The target is a putative PIN family toxin component of a toxin-antitoxin system from an uncultured Treponema species.

Target sequence: MKIFCVVDTNVIVSALLKRTSIPGKVVQHILAGIVIPVFSKEILSEYKEVLSRKKFSFSSKVIEDVIKMIIKNGIELSGIQTEEKPSDPKDMIFYEVTMDSRQTQDTFLVTGNIKDFPIKPFIVTPKKMMEIIEENKKGKRE

Starting minibinder sequence: QDDDDDDDDDELFDQMFHLMILVFFLAEKLTEEEREALRAAARTKMEEILEAYAEKSSTEQAEYSMEYFEEFLELREEFLENR

This is the structural model for those sequences.
């Protein structure tokens, strides 16, 4: 079964800061093509802006290539309006794109800050996301 | 040991990541046999990268970088076999 995810920017930041971490493993599966990223133009713009901040010192070539791989493997959606909304307006686009994708795909929102979003079983930490990925792999081995 | 060790480890990871990107794009249009050859060449290149950083990076980080790279190659092939 294909797994789709919208990824909070801070998960990508954490992955690039410590590639051995759980966020690093989630992003590794996205970059390899196993997990299909879902995004919008606004989300990609935030990825570019945040990853480029001087305090992180990420290579501009790595940033560009990570974003190219996400785009190549992923699906661009616009998001949909929702009644239930995140408490912080800055998180709204991630939730809206997740809800847009869930109209047709079994999509997760991956974030280290679950508390910033409505309580939903498809809004998961990187740790839970890796558990879901590993369970999906077991289903395929048959 | 508190402020410079991470820079050399980051450089090692950056070189590995650039190699991962190269493999990612090259493998997409190759046959299974050609991808096997690509993976072999990529492992050789990764070993060269690890050797270049052998005195600059910790042994632990070098071993983990190779493990991370091998996992990526496996995941990439899994994806391409099942696309």
């Amino acid at each position: 079964m294909k797994i789709f995810c919208v990824v909070d920017t801070n998960v990508i930041v954490s992955a690039l800061l410590k590639r051995t971490s759980i966020p690093g493993k989630v992003v590794q599966h996205i970059l390899a093509g196993i997990v299909i990223p879902v995004f919008s133009k606004e989300i990609l713009s935030e990825y570019k802006e945040v990853l480029s901040r001087k305090k992180f010192s990420f290579s501009s070539k790595v940033i560009e290539d990570v974003i190219k791989m996400i785009i190549k493997n992923g699906i661009e959606l616009s998001g949909i309006q929702t009644e239930e909304k995140p408490s912080d307006p800055k998180d709204m686009i991630f939730y809206e794109v997740t809800m847009d994708s869930r109209q047709t795909q079994d999509t997760f929102l991956v974030t280290g800050n679950i508390k910033d979003f409505p309580i939903k079983p498809f809004i998961v930490t990187p740790k839970k996301m890796m558990e879901i990925i590993e369970e999906n792999k077991k289903g395929k081995r048959e | 040991q508190d402020d410079d060790d991470d820079d050399d480890d980051d450089e090692l990871f950056d070189q590995m990541f650039h190699l991962m990107i190269l493999v990612f794009f090259l493998a997409e249009k190759l046959t299974e046999e050609e991808r096997e050859a690509l993976r072999a060449a990529a492992r050789t290149k990764m070993e060269e990268i690890l050797e270049a950083y052998a005195e600059k990076s910790s042994t632990e980080q070098a071993e983990y970088s190779m493990e991370y790279f091998e996992e990526f190659l496996e995941l990439r092939e899994e994806f391409l076999e099942n696309r």

The structures and binding effects described here may be plausible, but all are computed rather than measured.

## Round 1: E71D

The calculation is indifferent to E71D, so the parent sequence stays. On binder helix 3, E71 forms a salt bridge with target K25 and rests against target Q28. The shorter aspartate loses the bridge and only grazes Q28, which suggests that this charge pair contributes little.

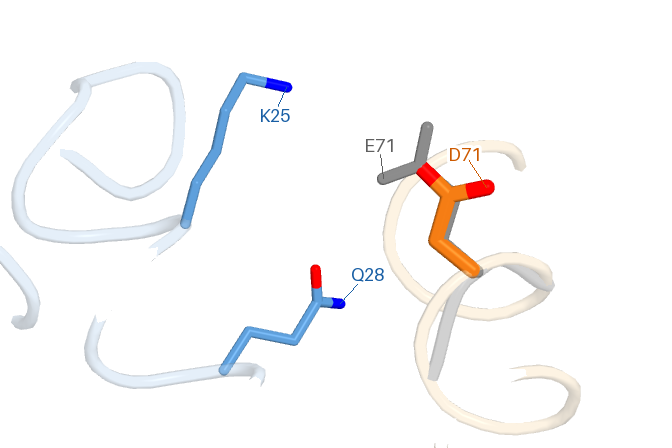
E71D beside target K25 and Q28, with the old side chain in gray, the new one in orange and target residues in blue. Only one of the repeated predictions is pictured each time, with dashes for its possible hydrogen bonds; only those that persist from model to model count as bonds in the text.

## Round 2: I21L+E71Y+L75M

I21L+E71Y+L75M is disfavored by the calculation and dropped. In the parent, I21 on helix 1 lies against target D65 and M69, while on helix 3 E71 pairs with target K25 and L75 covers target Q28, H29 and I34. The variant cannot be placed reliably on the target, and no single change can be blamed.

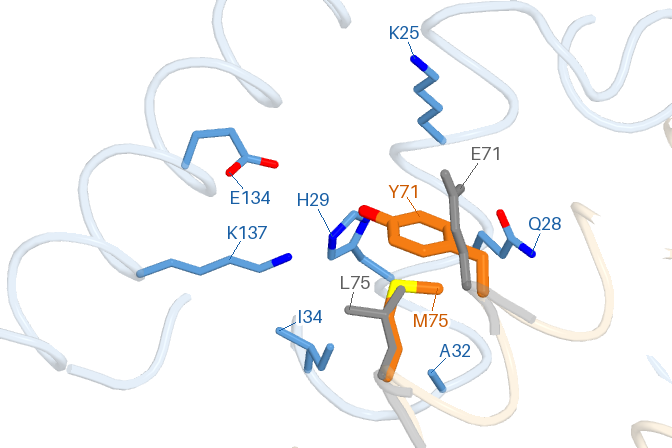
L75M and E71Y near target K25, Q28, H29 and I34.

## Round 3: F13Y+F24V+F72I

The calculation disfavors F13Y+F24V+F72I, and the parent sequence stands. Binder F13 and F24, on helix 1, meet target R19 and the target's L31, M69, K72 and N73 patch, respectively. Binder F72, on helix 3, touches target A32. Trading two rings for smaller branched side chains may remove useful packing, but there is no dependable model of the complex to confirm it.

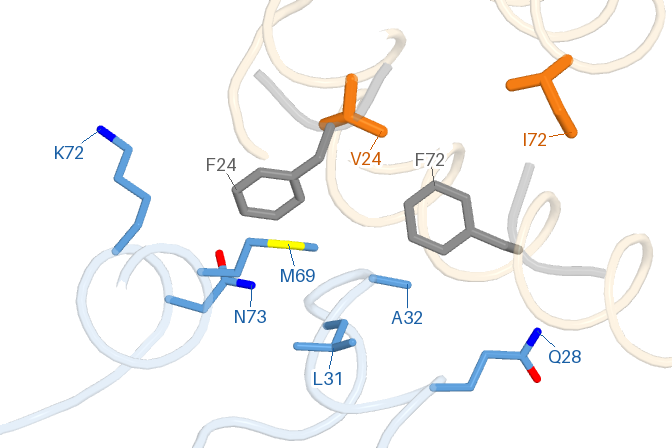
F24V and F72I, overlaid on the parent's pose, near target L31, A32, M69, K72 and N73.

## Round 4: E71R+F72W+L75V

E71R+F72W+L75V is also disfavored and set aside. These helix 3 positions face target K25, Q28, H29, A32 and I34 in the parent. The changes reverse a charge, enlarge a ring and shorten an aliphatic side chain all at once. The resulting pose is uncertain, and their effects cannot be separated.

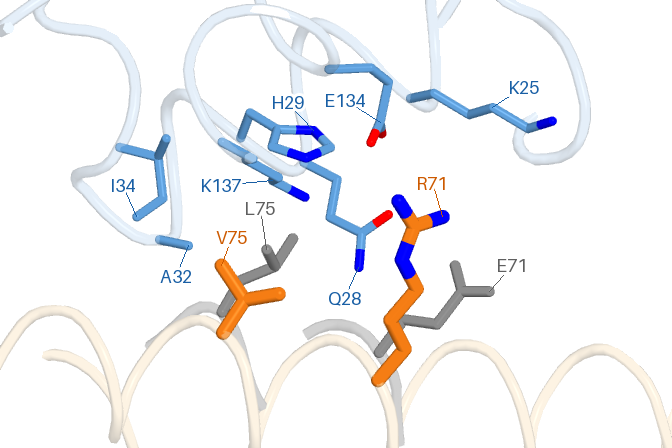
L75V and E71R with target K25, Q28, H29, I34 and K137.

## Round 5: F13Q+F24W+E71N

With F13Q+F24W+E71N, the design is disfavored by the calculation, leaving the parent in place. The binder gives up the ring against target R19 and the charge opposite target K25, and it carries a bulkier ring at the position facing target M69. No trustworthy pose shows where the new side chains go.

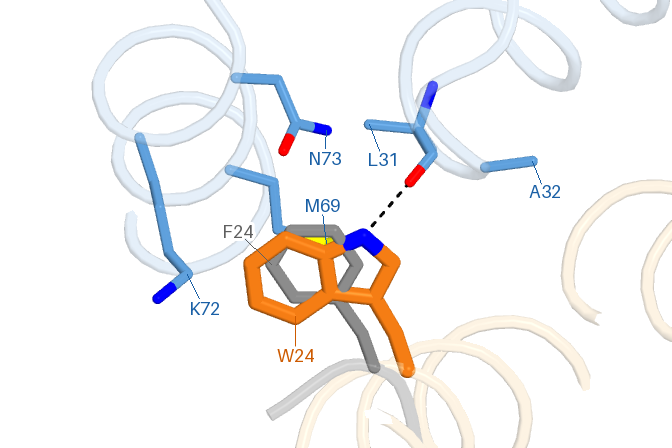
F24W among target L31, M69, K72 and N73.

## Round 6: I21V

I21V is strongly favored by the calculation and enters the parent sequence. On helix 1, isoleucine touches target D65 and M69, whereas valine, one carbon smaller, keeps only D65. Elsewhere, binder F72 gains contact with target M69, and binder F24 loses target L31. A smaller residue here may let the two helices settle better around M69, although the contact shifts are modest for so large an effect.

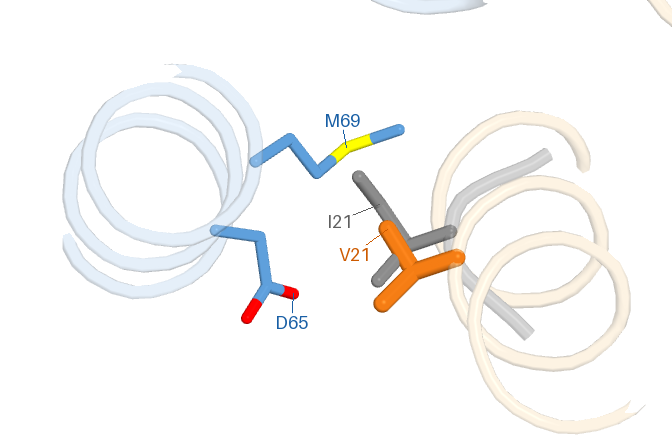
I21V next to target D65 and M69.

## Round 7: E28L

The calculation strongly disfavors E28L, so the glutamate is retained. Binder E28, on helix 1, makes a salt bridge with target K72 that leucine cannot form, and the variant has no well-defined placement. This charge pair appears to matter much more than the one lost in round 1.

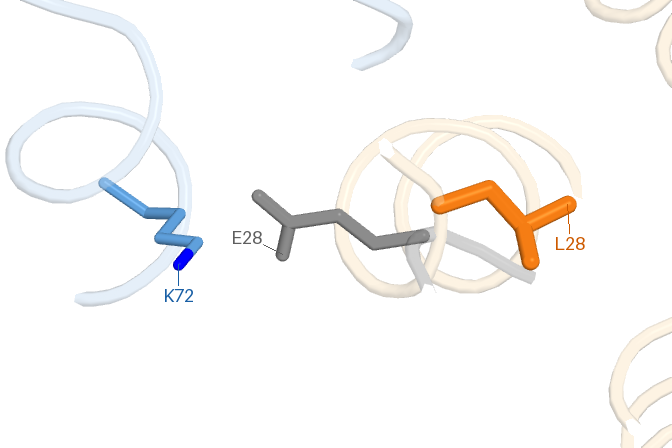
E28L, overlaid on the parent's pose, beside target K72.

## Round 8: M16R+Y64E+F79H

M16R+Y64E+F79H is favored, and all three changes carry forward. On helix 3, H79 keeps the phenylalanine's packing against target G33 and adds a hydrogen bond to its backbone, while E64 gives up the tyrosine's contact with target T20. On helix 1, M16 has no stable partner, and its replacement puts a positive charge near target R19.

Packing also shifts. Binder F13 moves from target R19 to V62, binder V21 and F24 regain target M69 and L31, respectively, and binder F17 and F72 lose target L31 and M69, respectively. The new hydrogen bond is a plausible benefit, but no change is tested alone.

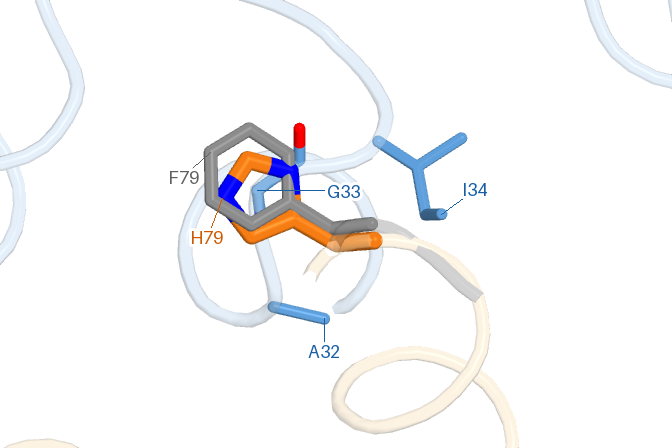
F79H alongside target A32, G33 and I34.

## Round 9: F17L

F17L is heavily disfavored by the calculation and is not kept. From helix 1, F17 spans a hydrophobic patch formed by target V62, V66 and M69. Leucine holds both valines but misses M69, and a new contact between binder F13 and target F58 does not compensate. The ring's breadth probably suits this patch better.

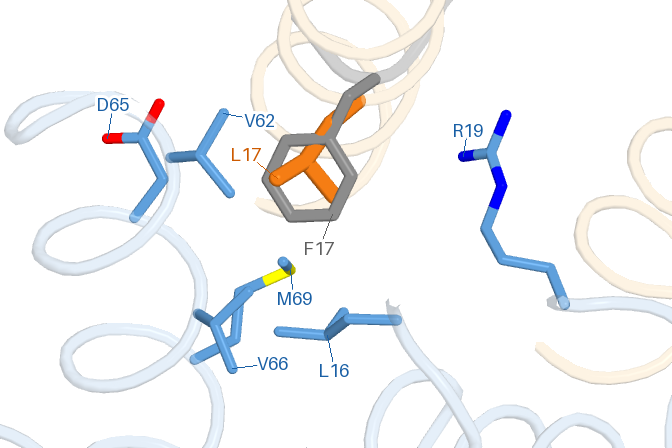
F17L facing target V62, V66 and M69.

## Round 10: F17D+F24W+R76K

The calculation strongly disfavors F17D+F24W+R76K, and the parent is unchanged. Aspartate brings charge to the position facing the target's valines, and tryptophan again enlarges binder F24. Lysine replaces R76 of helix 3, which rests on target A32 and hydrogen bonds to its backbone. Burying a charge could be costly, but with combined changes and no reliable pose, that remains a guess.

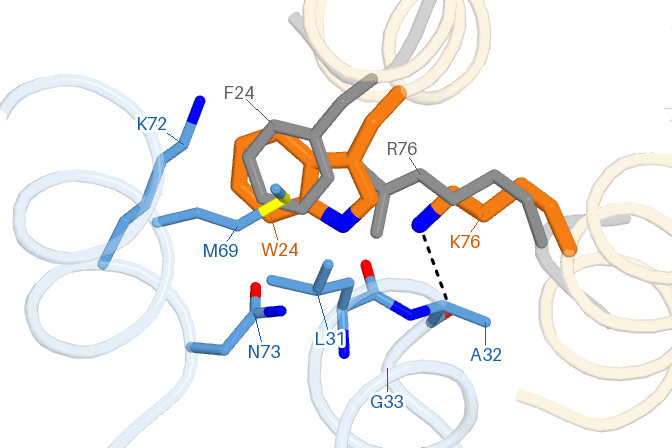
F24W and R76K near target L31, A32, G33 and M69.

## Round 11: E71R

On its own, E71R is disfavored, so E71 stays. Arginine still lies against target Q28, but the salt bridge to target K25 disappears and the new positive charge sits near target K137. Binder F72 also loses target L31. Since aspartate gives up the same bridge without penalty, repulsion or added bulk is the likelier cause.

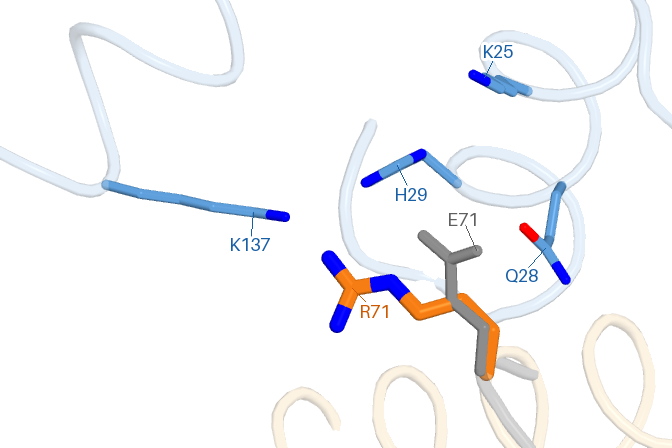
E71R with target K25, Q28 and K137.

## Round 12: F24A+Y68F+H79Y

F24A+Y68F+H79Y is strongly disfavored by the calculation and discarded. Alanine reduces the broad packing of binder F24 to a faint touch on target M69. Binder Y79 stays against target G33 but lacks the histidine's hydrogen bond. On helix 3, F68 preserves the tyrosine's packing with target R19 and Q28 and its backbone hydrogen bond to Q28.

Binder F17 trades target M69 for L31, while binder F13 and D14 pick up target R19 and V62, respectively. The losses at binder positions 24 and 79 are the most visible, though that does not clear Y68F.

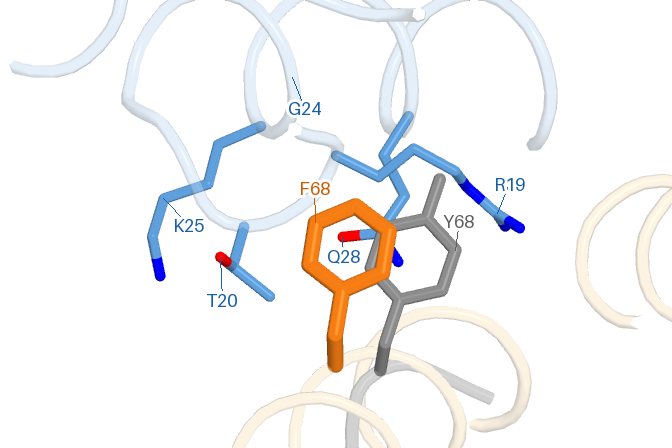
Y68F near target R19, G24 and Q28.

## Round 13: Y68H

The calculation heavily disfavors Y68H, and tyrosine remains. Histidine keeps the existing contacts with target R19 and Q28, reaches target T20, and adds hydrogen bonds to Q28 and the R19 backbone. Binder F13 gains target R19 and binder M20 gains target L31 and M69, while binder L75 loses target Q28. These contacts do not explain the outcome, and they show that a busier interface need not mean stronger predicted binding.

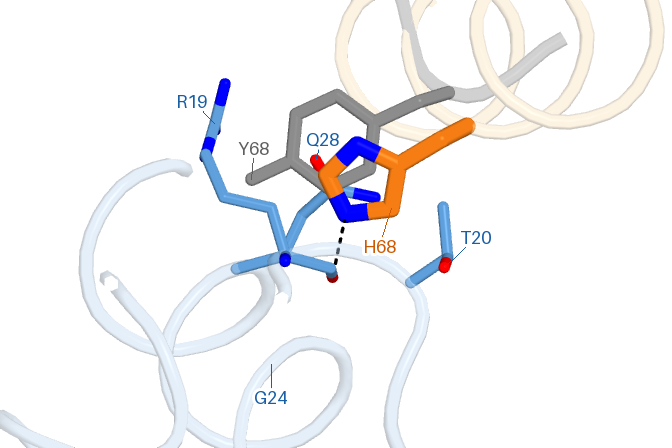
Y68H beside target R19, T20, G24 and Q28.

## Round 14: F17M

F17M is disfavored by the calculation and left behind. Methionine touches only target V62, where phenylalanine also covers V66 and M69. As with leucine, hydrophobicity without a ring seems insufficient. The contacts do not account for methionine suffering a smaller penalty than leucine.

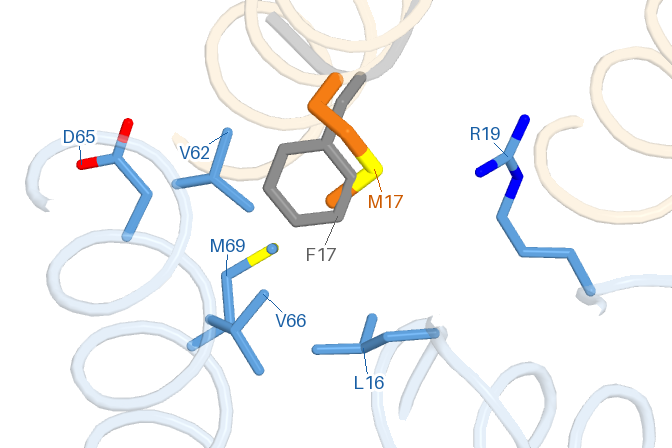
F17M opposite target V62, V66 and M69.

## Round 15: D10E+F25E+E48R

The calculation favors D10E+F25E+E48R, which becomes the parent sequence. On helix 1, F25 lies against target K68 and M69, and glutamate replaces that packing with a salt bridge to K68. Binder E10 brushes target S57 and S59, where aspartate has no lasting contact. Position 48, on helix 2, has no steady target partner before or after.

Binder F17 and V21 lose target M69, and binder F24 loses target L31, so those particular contacts appear dispensable. Pairing an acid with the target's lysine is a reasonable explanation for the gain, but the result belongs to the three changes together.

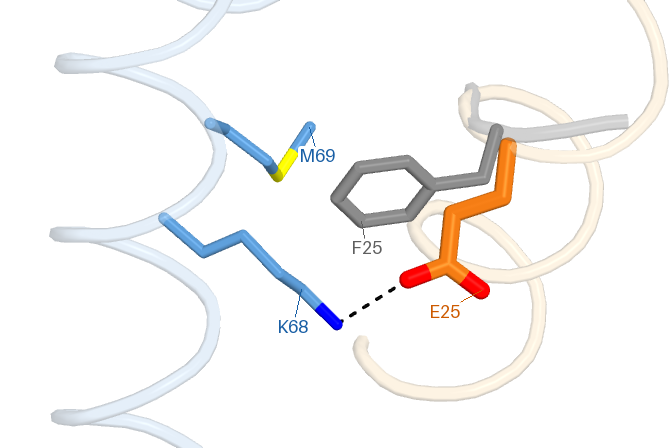
F25E next to target K68 and M69.

## Round 16: D14A+Y68A+E78Q

D14A+Y68A+E78Q is strongly disfavored, and none of it is retained. On helix 1, A14 loses the aspartate's hydrogen bond to target S59. Binder A68 keeps the backbone hydrogen bond to target Q28 but no longer packs against it or target R19, and binder position 78 shifts from target I34 to K137.

Binder S65 also loses its hydrogen bond to target R19, and binder F72 leaves target L31. New packing by binder F13 and F17 apparently cannot offset the losses spread over both helices.

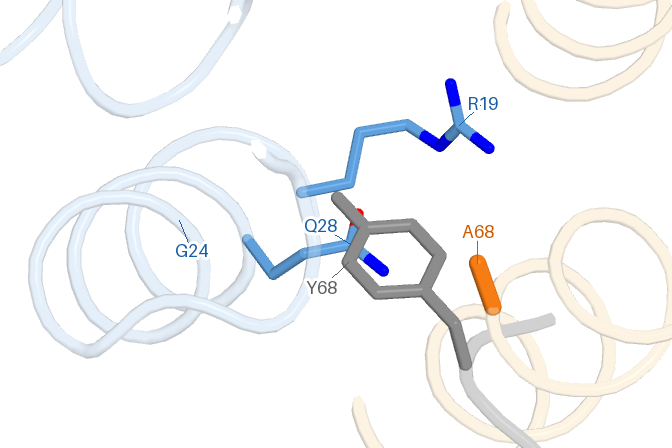
Y68A with target R19, G24 and Q28.

## Round 17: R39F+E51A+Q61D

The calculation strongly disfavors R39F+E51A+Q61D, so the parent holds. Positions 39 and 51, on helix 2, make no stable target contact in either design. On helix 3, Q61D removes a backbone hydrogen bond with target R19, and binder S65 loses its bond to R19 too, although binder F17 and V21 regain target M69. Disruption around R19 may be responsible, but the helix 2 changes could also affect the binder's own fold.

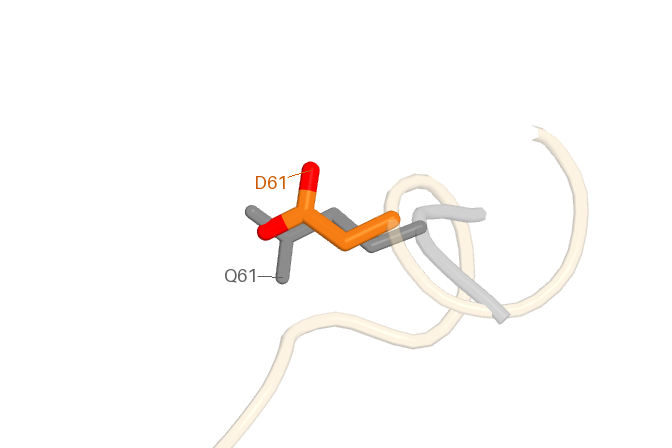
Q61D, with no target residue near enough to be drawn.

## Round 18: F17L+E47R+Y68F

F17L+E47R+Y68F is heavily disfavored by the calculation and is not adopted. In the parent, F17 covers target V62 and V66, Y68 lies against target R19 and Q28, and E47 on helix 2 has no steady partner on the target. The variant's pose is too uncertain to read. F17L is a natural suspect after round 9, but its share here is unknown.

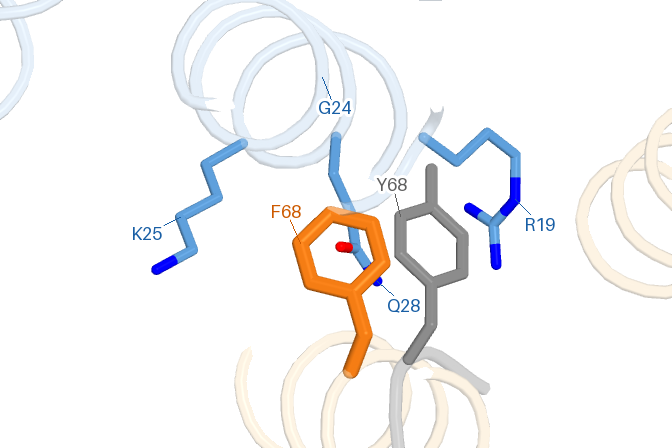
Y68F near target R19, G24, K25 and Q28.

## The resulting design

The best design overall comes from round 15 and is strongly favored by the calculation over the start. It carries D10E+M16R+I21V+F25E+E48R+Y64E+F79H, and its interface is predicted with confidence.

Final sequence: QDDDDDDDDEELFDQRFHLMVLVFELAEKLTEEEREALRAAARTKMERILEAYAEKSSTEQAEESMEYFEEFLELREEHLENR

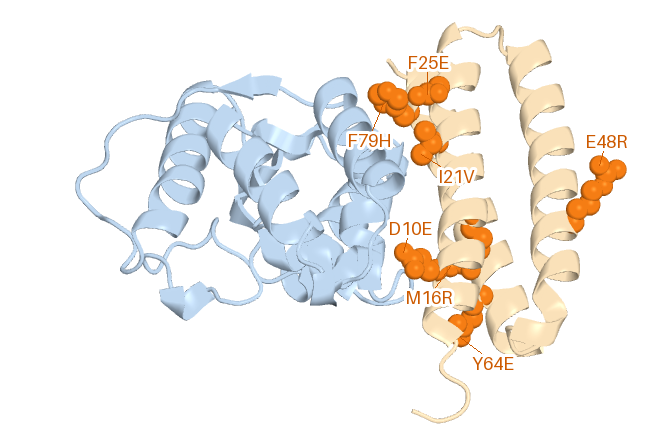
The whole final complex, with the target in pale blue, the binder in pale orange and side chains that differ from the start as orange spheres.

## What the target wants from a binder

The predictions favor a binder that meets the target with helices 1 and 3, combining hydrophobic packing with well-placed polar groups. On helix 1, they prefer phenylalanine at 17 over target V62 and V66, a compact valine at 21 beside target D65, and glutamate at 28 opposite target K72. Single changes support each of these choices. Phenylalanine at 24, against target M69, K72 and N73, and glutamate at 25, paired with target K68, have support only from combined changes.

On helix 3, the predictions favor tyrosine over histidine at 68, against target R19 and Q28. Less direct evidence supports keeping binder Q61 and S65 as hydrogen bond partners for target R19, and hydrophobic F72 and L75 over the target surface around A32. The same holds for binder R76 and H79, which hydrogen bond to the backbone of target A32 and G33. Binder position 71 accepts either acidic residue.

The changes to avoid, by these predictions, are replacing the ring at binder position 17, making 28 hydrophobic, and placing histidine at 68 or arginine at 71. Shrinking or enlarging binder F24 also calls for caution, since every combination that does so is disfavored.